# Single substitutions in a minibinder against a LuxR family regulator

The target was a LuxR family transcriptional regulator from Bacillota, and the sequence used may represent one domain of it. The site was a mostly helical surface bearing both hydrophobic and charged side chains.

Target sequence: MEQRKKELKEQYKQMKPEMGILMVTSLANNKHFLIAAPNLRGMENRIKFQLSMGSFPNRTLQQDWDAYGEGNFKIETLDTLEYSKDETKTDHREDLEELREIWIERFREEQKELY

Starting minibinder, 94 residues: SEEELDAALLTFLNKLLKFIEKDIKTLEEEDVAGNNKALLNIADQVSLAEEAIEESEALVKTNPMSEETKEALEKVKAAFEKLVALFEEAKAKQ

In silico complex, binder last:
Amino acid sequence: MEQRKKELKEQYKQMKPEMGILMVTSLANNKHFLIAAPNLRGMENRIKFQLSMGSFPNRTLQQDWDAYGEGNFKIETLDTLEYSKDETKTDHREDLEELREIWIERFREEQKELY
Amino acid sequence: SEEELDAALLTFLNKLLKFIEKDIKTLEEEDVAGNNKALLNIADQVSLAEEAIEESEALVKTNPMSEETKEALEKVKAAFEKLVALFEEAKAKQ
């Protein structure tokens, strides 16, 4: 287990994962959840894991997942964020959160329901 | 309460077992060799399951747990070892 965990962590560190905003949509009620993701693939897998385990932090979304089932949900990339050309900048969390807030405001203006 | 923690961990472990078994079934029934996206997703899922097992082991070491919960943890660990073996097999076919 420890050697396996080290191998997976090293693979992740050597990559420049695609980053952006994920959107989880419930097809039954058209409610959306927007997440800033430094690693879009890794975050999608973490979200699916948390929902499958019953441990997702947004409890209303978790309740709908449990009630409607995985097939009712669509997880997709809403937007991407390009890495800074300044290679010394390695932490884009503030930029990602700002991007998420822009999308949240846009959804509210369009009267799209949010979790 | 000790009873509430035990019930919560048992429920979590039963769900974790099903999560692991789903990946085992995927690796046994589907040809994932040459499908880098599928392999990367399974690698992430292996890492998530490993973290959950480590957390569960820590809880069992530091809290009184029922024999049923301890048995569930051992089932999860055995399934996880099978998952890792199948995953390594799939990677070797790349």

All structures and outcomes described here were predicted by a model, and none was measured experimentally.

In the starting complex, binder helix 1 lay against target Phe49 and Met53, while helix 2 ran along target Arg41, Asn45, Arg46 and Phe49. Each trial made one substitution in the best design so far, and only substitutions predicted to improve it were kept.

## Trial 1: Phe12Val

Phe12Val shortened a helix 1 side chain that rested on target Met53. In this model, the substitution appeared to leave the binder worse at binding the target. Valine only grazed Met53 and the binder shifted, gaining a backbone hydrogen bond to target Arg41 but losing contacts that included the salt bridge from binder Glu88 to target Arg4. The larger ring probably helped to seat helix 1.

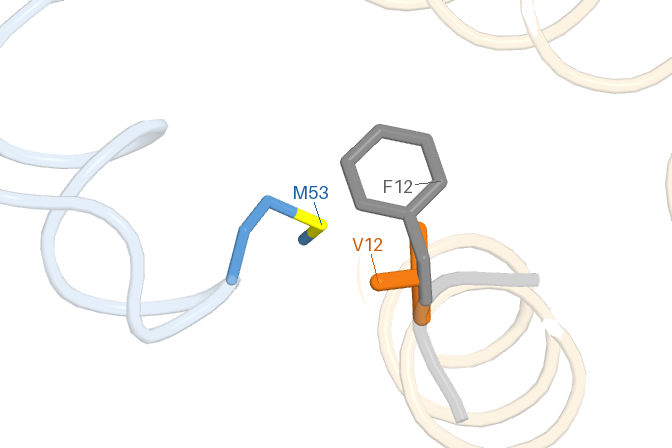
Phe12Val beside target Met53, with the old side chain in gray, the new one in orange and the target residue in blue. Only one of the repeated predictions is pictured each time, with dashes for its possible hydrogen bonds; some don't hold up in repeat predictions, and the text doesn't count them.

## Trial 2: Lys15Phe

Binder Lys15, also in helix 1, lay against target Met53 and was replaced with phenylalanine. Given Lys15Phe, the variant was expected to fall far short of the starting design in binding. It could not be placed reliably on the target. A rigid, uncharged ring may be a poor replacement for a flexible, charged chain here.

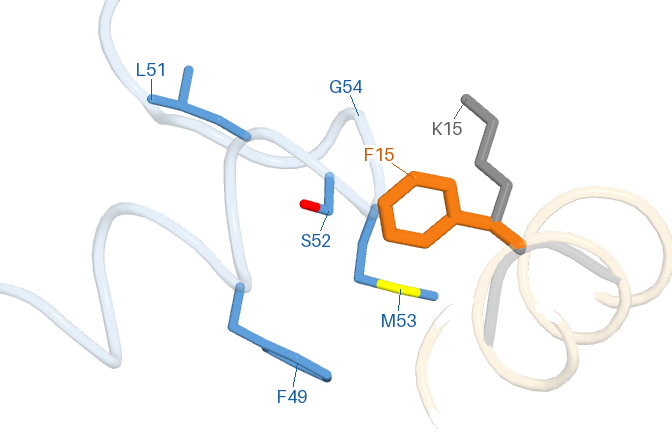
Lys15Phe, overlaid on the earlier pose, with target Ser52, Met53 and Gly54.

## Trial 3: Leu48Ile

Leu48Ile moved the branch point of a helix 2 side chain that touched target Asn45, Arg46 and Phe49. In its presence, predicted binding appeared diminished. The model gave no dependable arrangement of the complex. Since both residues are hydrophobic and equal in size, shape or helix preference probably mattered.

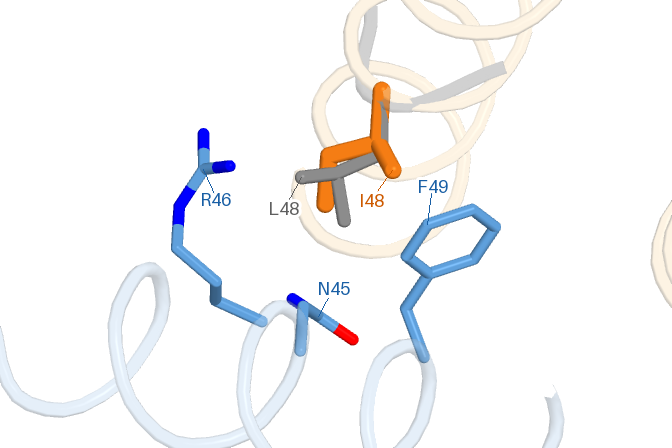
Leu48Ile with target Asn45, Arg46 and Phe49.

## Trial 4: Ala52Ile

Ala52Ile enlarged a helix 2 residue that just reached target Phe49. Introducing it was predicted to lower binding sharply. The binder's position became uncertain, so crowding beside the target ring was a plausible but unconfirmed cause.

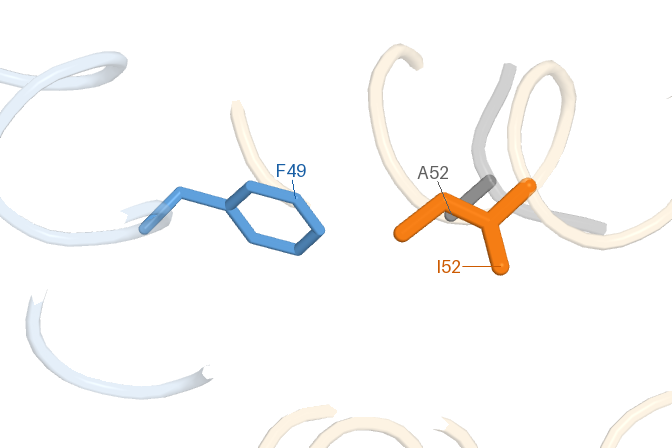
Ala52Ile, overlaid on the earlier pose, with target Phe49.

## Trial 5: Leu16Trp

Binder Leu16, in helix 1, packed against target Phe49 and Met53 and was changed to tryptophan. After Leu16Trp, the binder showed a large loss in computed affinity relative to the starting design. No reliable pose emerged. The indole may have been too large for the space that leucine filled.

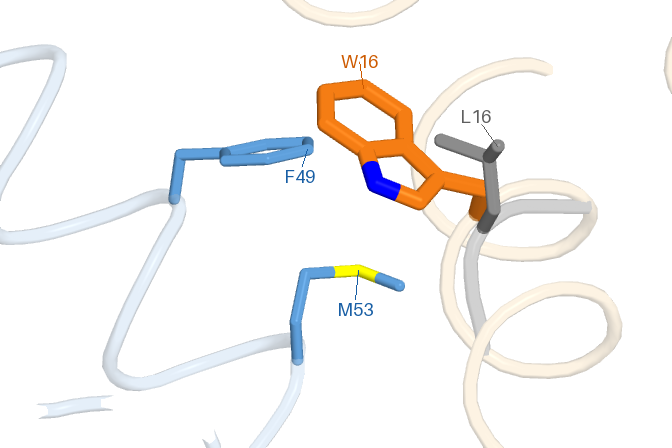
Leu16Trp, overlaid on the earlier pose, with target Phe49 and Met53.

## Trial 6: Lys15Leu

Lys15Leu put a branched hydrocarbon in place of the binder lysine lying on target Met53. The substitution seemed strongly unfavorable to modelled binding. As with phenylalanine, the model could not settle on a complex. This suggested that hydrophobicity could not make up for lysine's reach or charge, even beside a methionine.

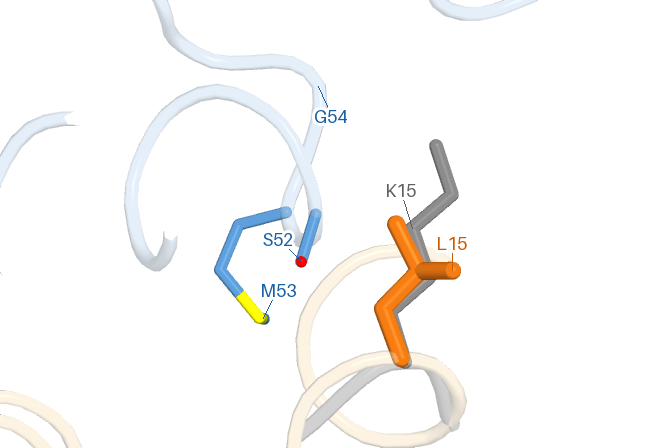
Lys15Leu, overlaid on the earlier pose, with target Ser52, Met53 and Gly54.

## Trial 7: Ala49Ile

Ala49Ile added hydrophobic bulk at a helix 2 position that had no consistent contact with the target. In this model, it appeared to make the binder far better at binding, and the variant became the best design so far. The isoleucine only brushed target Phe49, but binder Phe19 now met target Ser52, and the backbone of binder Leu40 formed a hydrogen bond to target Arg41. So light a direct contact hardly explained the gain, which may have come from better seating of both helices.

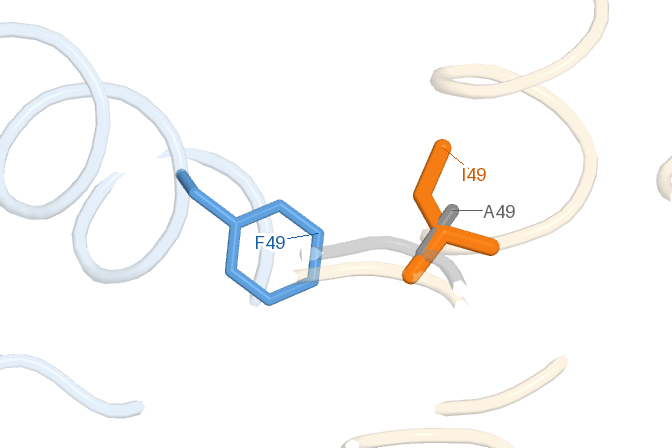
Binder Ala49Ile with target Phe49.

## Trial 8: Leu48Val

In the design carrying Ile49, Leu48Val shortened the side chain resting on target Arg46 and Phe49. Given this change, the variant was expected to bind far less well than the best design so far. Valine kept the contact with Phe49 but lost Arg46, and binder Asn41 stopped packing against target Asn45. Leucine's length was probably needed to span this patch.

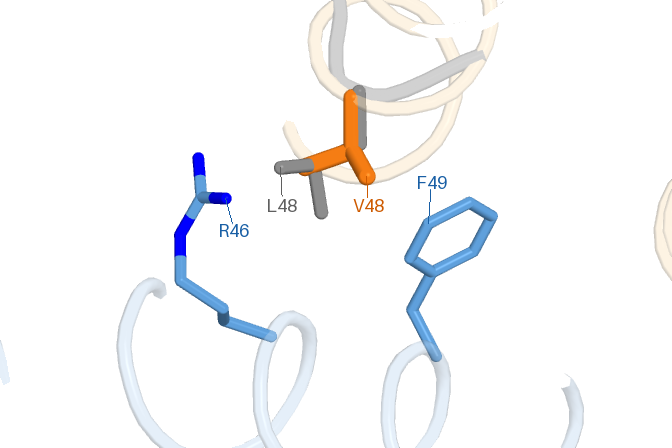
Leu48Val with target Arg46 and Phe49, the old binder overlaid on the new pose.

## Trial 9: Asn41Gln

Asn41Gln lengthened a helix 2 amide that packed against target Asn45 and hydrogen-bonded to it. With glutamine present, predicted binding appeared greatly diminished. The new side chain only skimmed target Asn45 and Lys48, and the hydrogen bonds from binder Gln45 and the Leu40 backbone were also lost. The extra methylene probably moved the amide out of register in a closely fitted polar network.

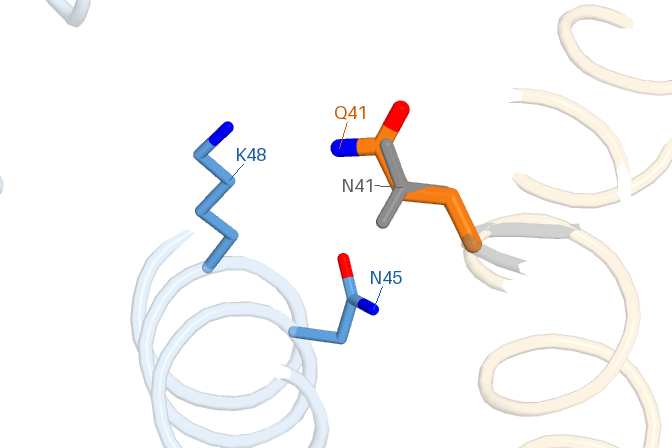
Asn41Gln with target Asn45 and Lys48, the old binder overlaid on the new pose.

## Trial 10: Leu48Ser

Leu48Ser placed a small polar residue where leucine had covered target Arg46 and Phe49. Introducing serine was predicted to reduce binding greatly. It retained only the Phe49 contact, and binder Gln45 lost its hydrogen bond to target Asn45. Together with isoleucine and valine, this pointed to a need for both the size and the shape of leucine.

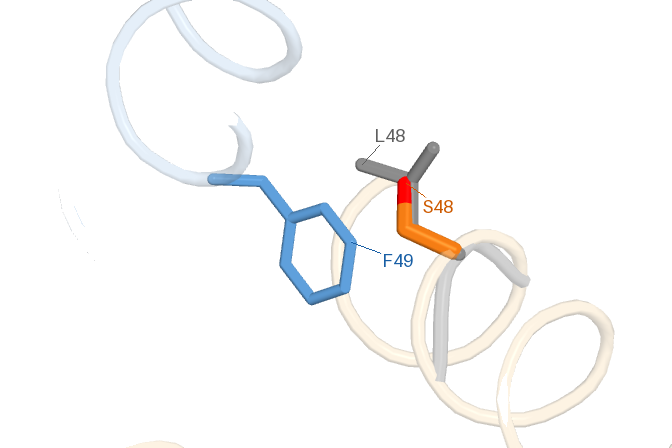
Leu48Ser with target Phe49, the old binder overlaid on the new pose.

## Trial 11: Asp44Asn

Asp44Asn neutralized a helix 2 residue that formed a salt bridge with target Arg41 and both packed against and hydrogen-bonded to target Asn45. After the substitution, computed affinity fell below that of the best design so far. Asparagine kept only the packing. The binder shifted, and its Asn41 replaced its Leu40 backbone as a hydrogen-bond partner of target Arg41. That exchange apparently did not compensate for the lost charge pair.

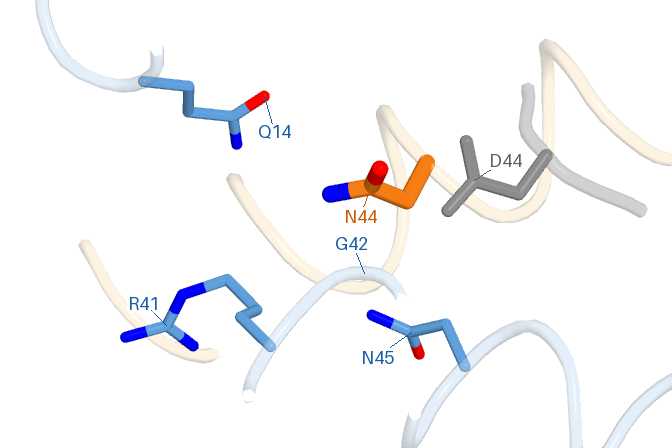
Asp44Asn with target Gln14, Arg41, Gly42 and Asn45.

## Trial 12: Leu40Ala

Leu40Ala trimmed a helix 2 residue that engaged target Arg41 through packing and a backbone hydrogen bond. It seemed essentially inconsequential for predicted binding, and leucine was retained. Alanine still lay against Arg41, although the hydrogen bond disappeared. Neither that bond nor the longer side chain appeared to contribute much.

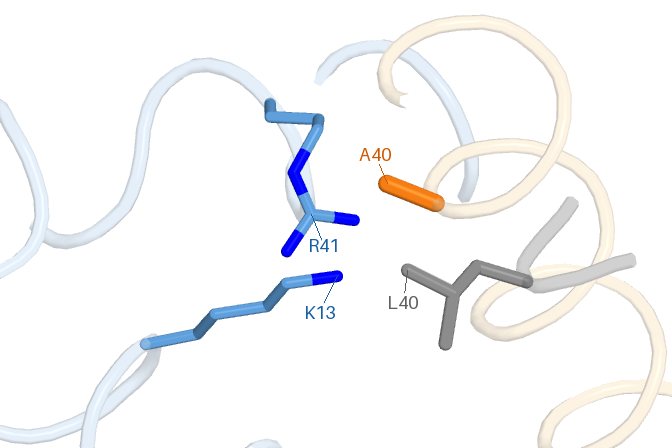
Leu40Ala with target Lys13 and Arg41.

## Trial 13: Lys15Arg

Lys15Arg kept the positive charge of the binder residue lying on target Met53 but gave it a guanidinium tip. In this model, the binder appeared better at binding the target, and Arg15 was carried forward with Ile49. Arginine preserved the Met53 contact and added a hydrogen bond to the backbone of target Ser52 and a salt bridge with target Asp66. Its longer, broader end probably reached partners that lysine had missed.

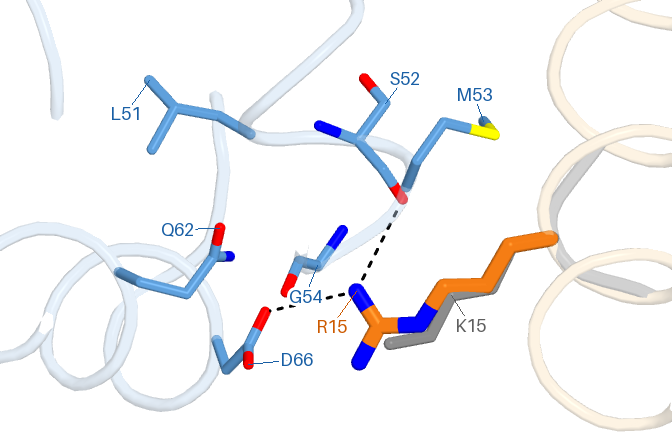
Lys15Arg with target Ser52, Met53 and Asp66, the old binder overlaid on the new pose.

## Trial 14: Arg15Tyr

Arg15Tyr replaced the arginine contacting target Ser52, Met53 and Asp66 with a polar aromatic residue. Given tyrosine, the variant was expected to fall well short of the best design so far in binding. Its placement on the target was unresolved. Like phenylalanine and leucine, tyrosine lacks the flexible, positively charged chain that this position seemed to prefer.

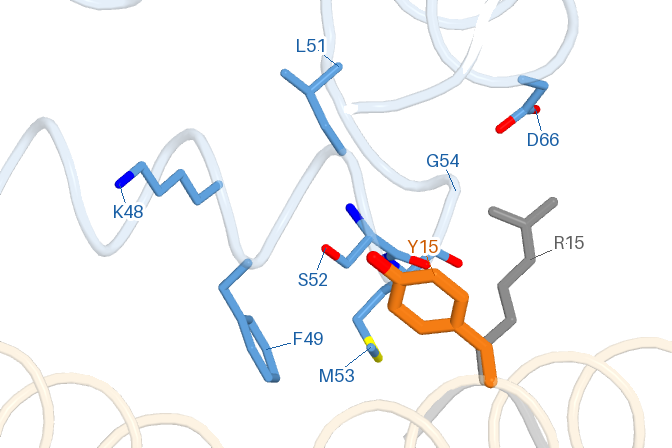
Arg15Tyr, overlaid on the earlier pose, with target Ser52, Met53 and Asp66.

## Trial 15: Leu16Phe

Leu16Phe put a ring where binder leucine met target Phe49 and Met53. In its presence, modelled binding appeared much diminished. No trustworthy pose was obtained. The parallel with tryptophan suggested that this space accommodated aromatic bulk poorly.

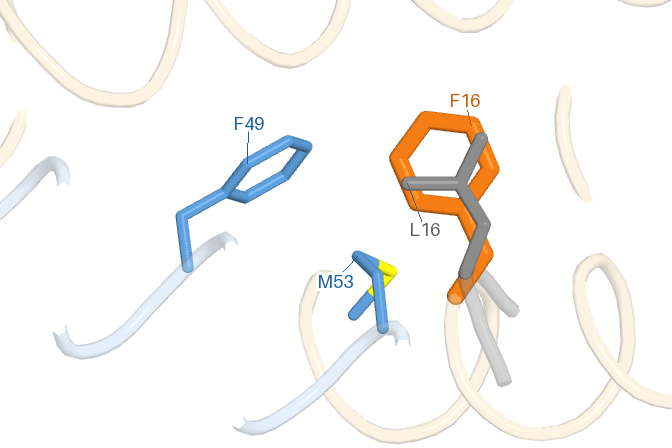
Leu16Phe with target Phe49 and Met53.

## Trial 16: Ile49Phe

Ile49Phe enlarged the helix 2 residue that lightly touched target Phe49. Introducing it was predicted to lower binding substantially. The two rings packed together, but the binder moved. Its Arg15 lost the salt bridge to target Asp66 and switched its hydrogen bond from the target backbone at Ser52 to Met53, while its Leu16 lost contact with Met53. These disruptions probably outweighed the ring contact and a gained salt bridge between binder Glu51 and target Arg46.

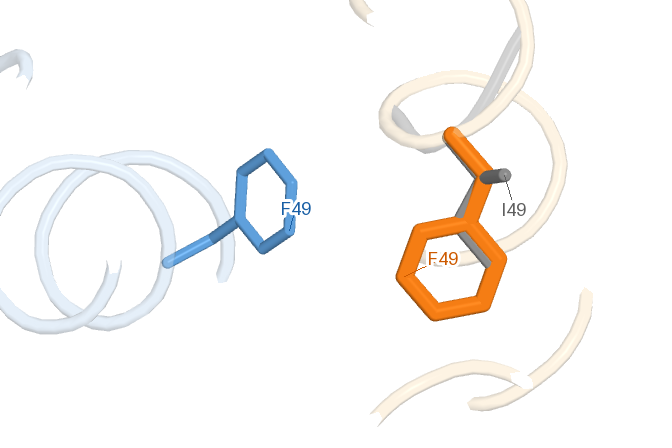
Binder Ile49Phe with target Phe49, the old binder overlaid on the new pose.

## Trial 17: Gln45Phe

Gln45Phe exchanged a helix 2 amide, hydrogen-bonded to target Asn45, for an aromatic ring. Placed in the best design so far, it seemed favorable to predicted binding and was kept. The ring lay against Asn45, and binder Ile49 now packed more fully against target Phe49. The added packing probably more than repaid the lost hydrogen bond.

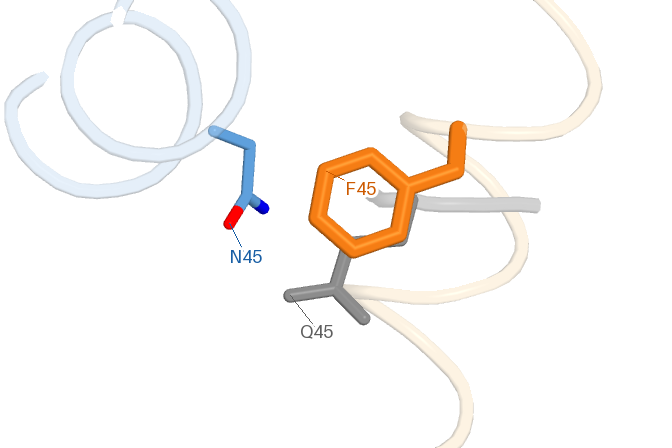
Binder Gln45Phe with target Asn45.

## Ala49Ile, Lys15Arg and Gln45Phe combined

The best design overall carried these three substitutions. It was predicted to bind far better than the starting design, and its interface was modelled with confidence.

Final sequence: SEEELDAALLTFLNRLLKFIEKDIKTLEEEDVAGNNKALLNIADFVSLIEEAIEESEALVKTNPMSEETKEALEKVKAAFEKLVALFEEAKAKQ

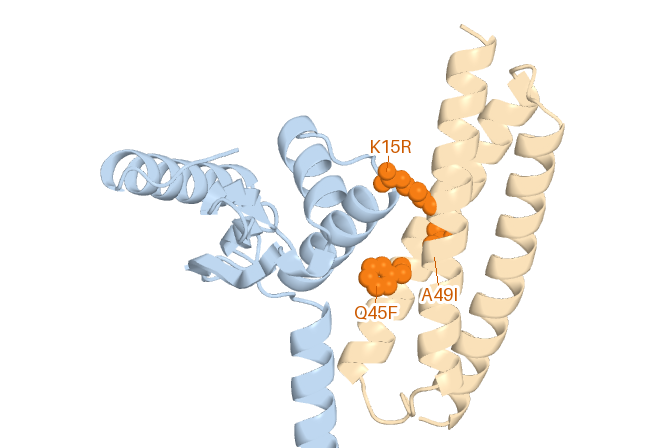
The final complex, with the target in pale blue, the binder in pale orange and the side chains that differ from the start as orange spheres.

## What the target wants from a binder

The predictions favored a closely fitted hydrophobic surface over target Phe49 and Met53, built from binder Phe12, Leu16, Phe19, Leu48, Ile49 and Ala52. They preferred leucine at positions 16 and 48, and isoleucine over alanine or phenylalanine at 49. They disfavored valine at 12, aromatic rings at 16, smaller or β-branched residues at 48 and isoleucine at 52.

Around this core, the predictions favored arginine at binder position 15, reaching target Ser52 and Asp66, and aspartate at 44, paired with target Arg41. Binder Lys22 also paired with target Glu70 but, like Phe19, was never varied. Target Asn45 was best met by the short amide of binder Asn41 and the ring of Phe45, while position 40 tolerated alanine. The changes to avoid here were uncharged leucine or aromatic residues at 15, a longer amide at 41 and loss of the charge at 44.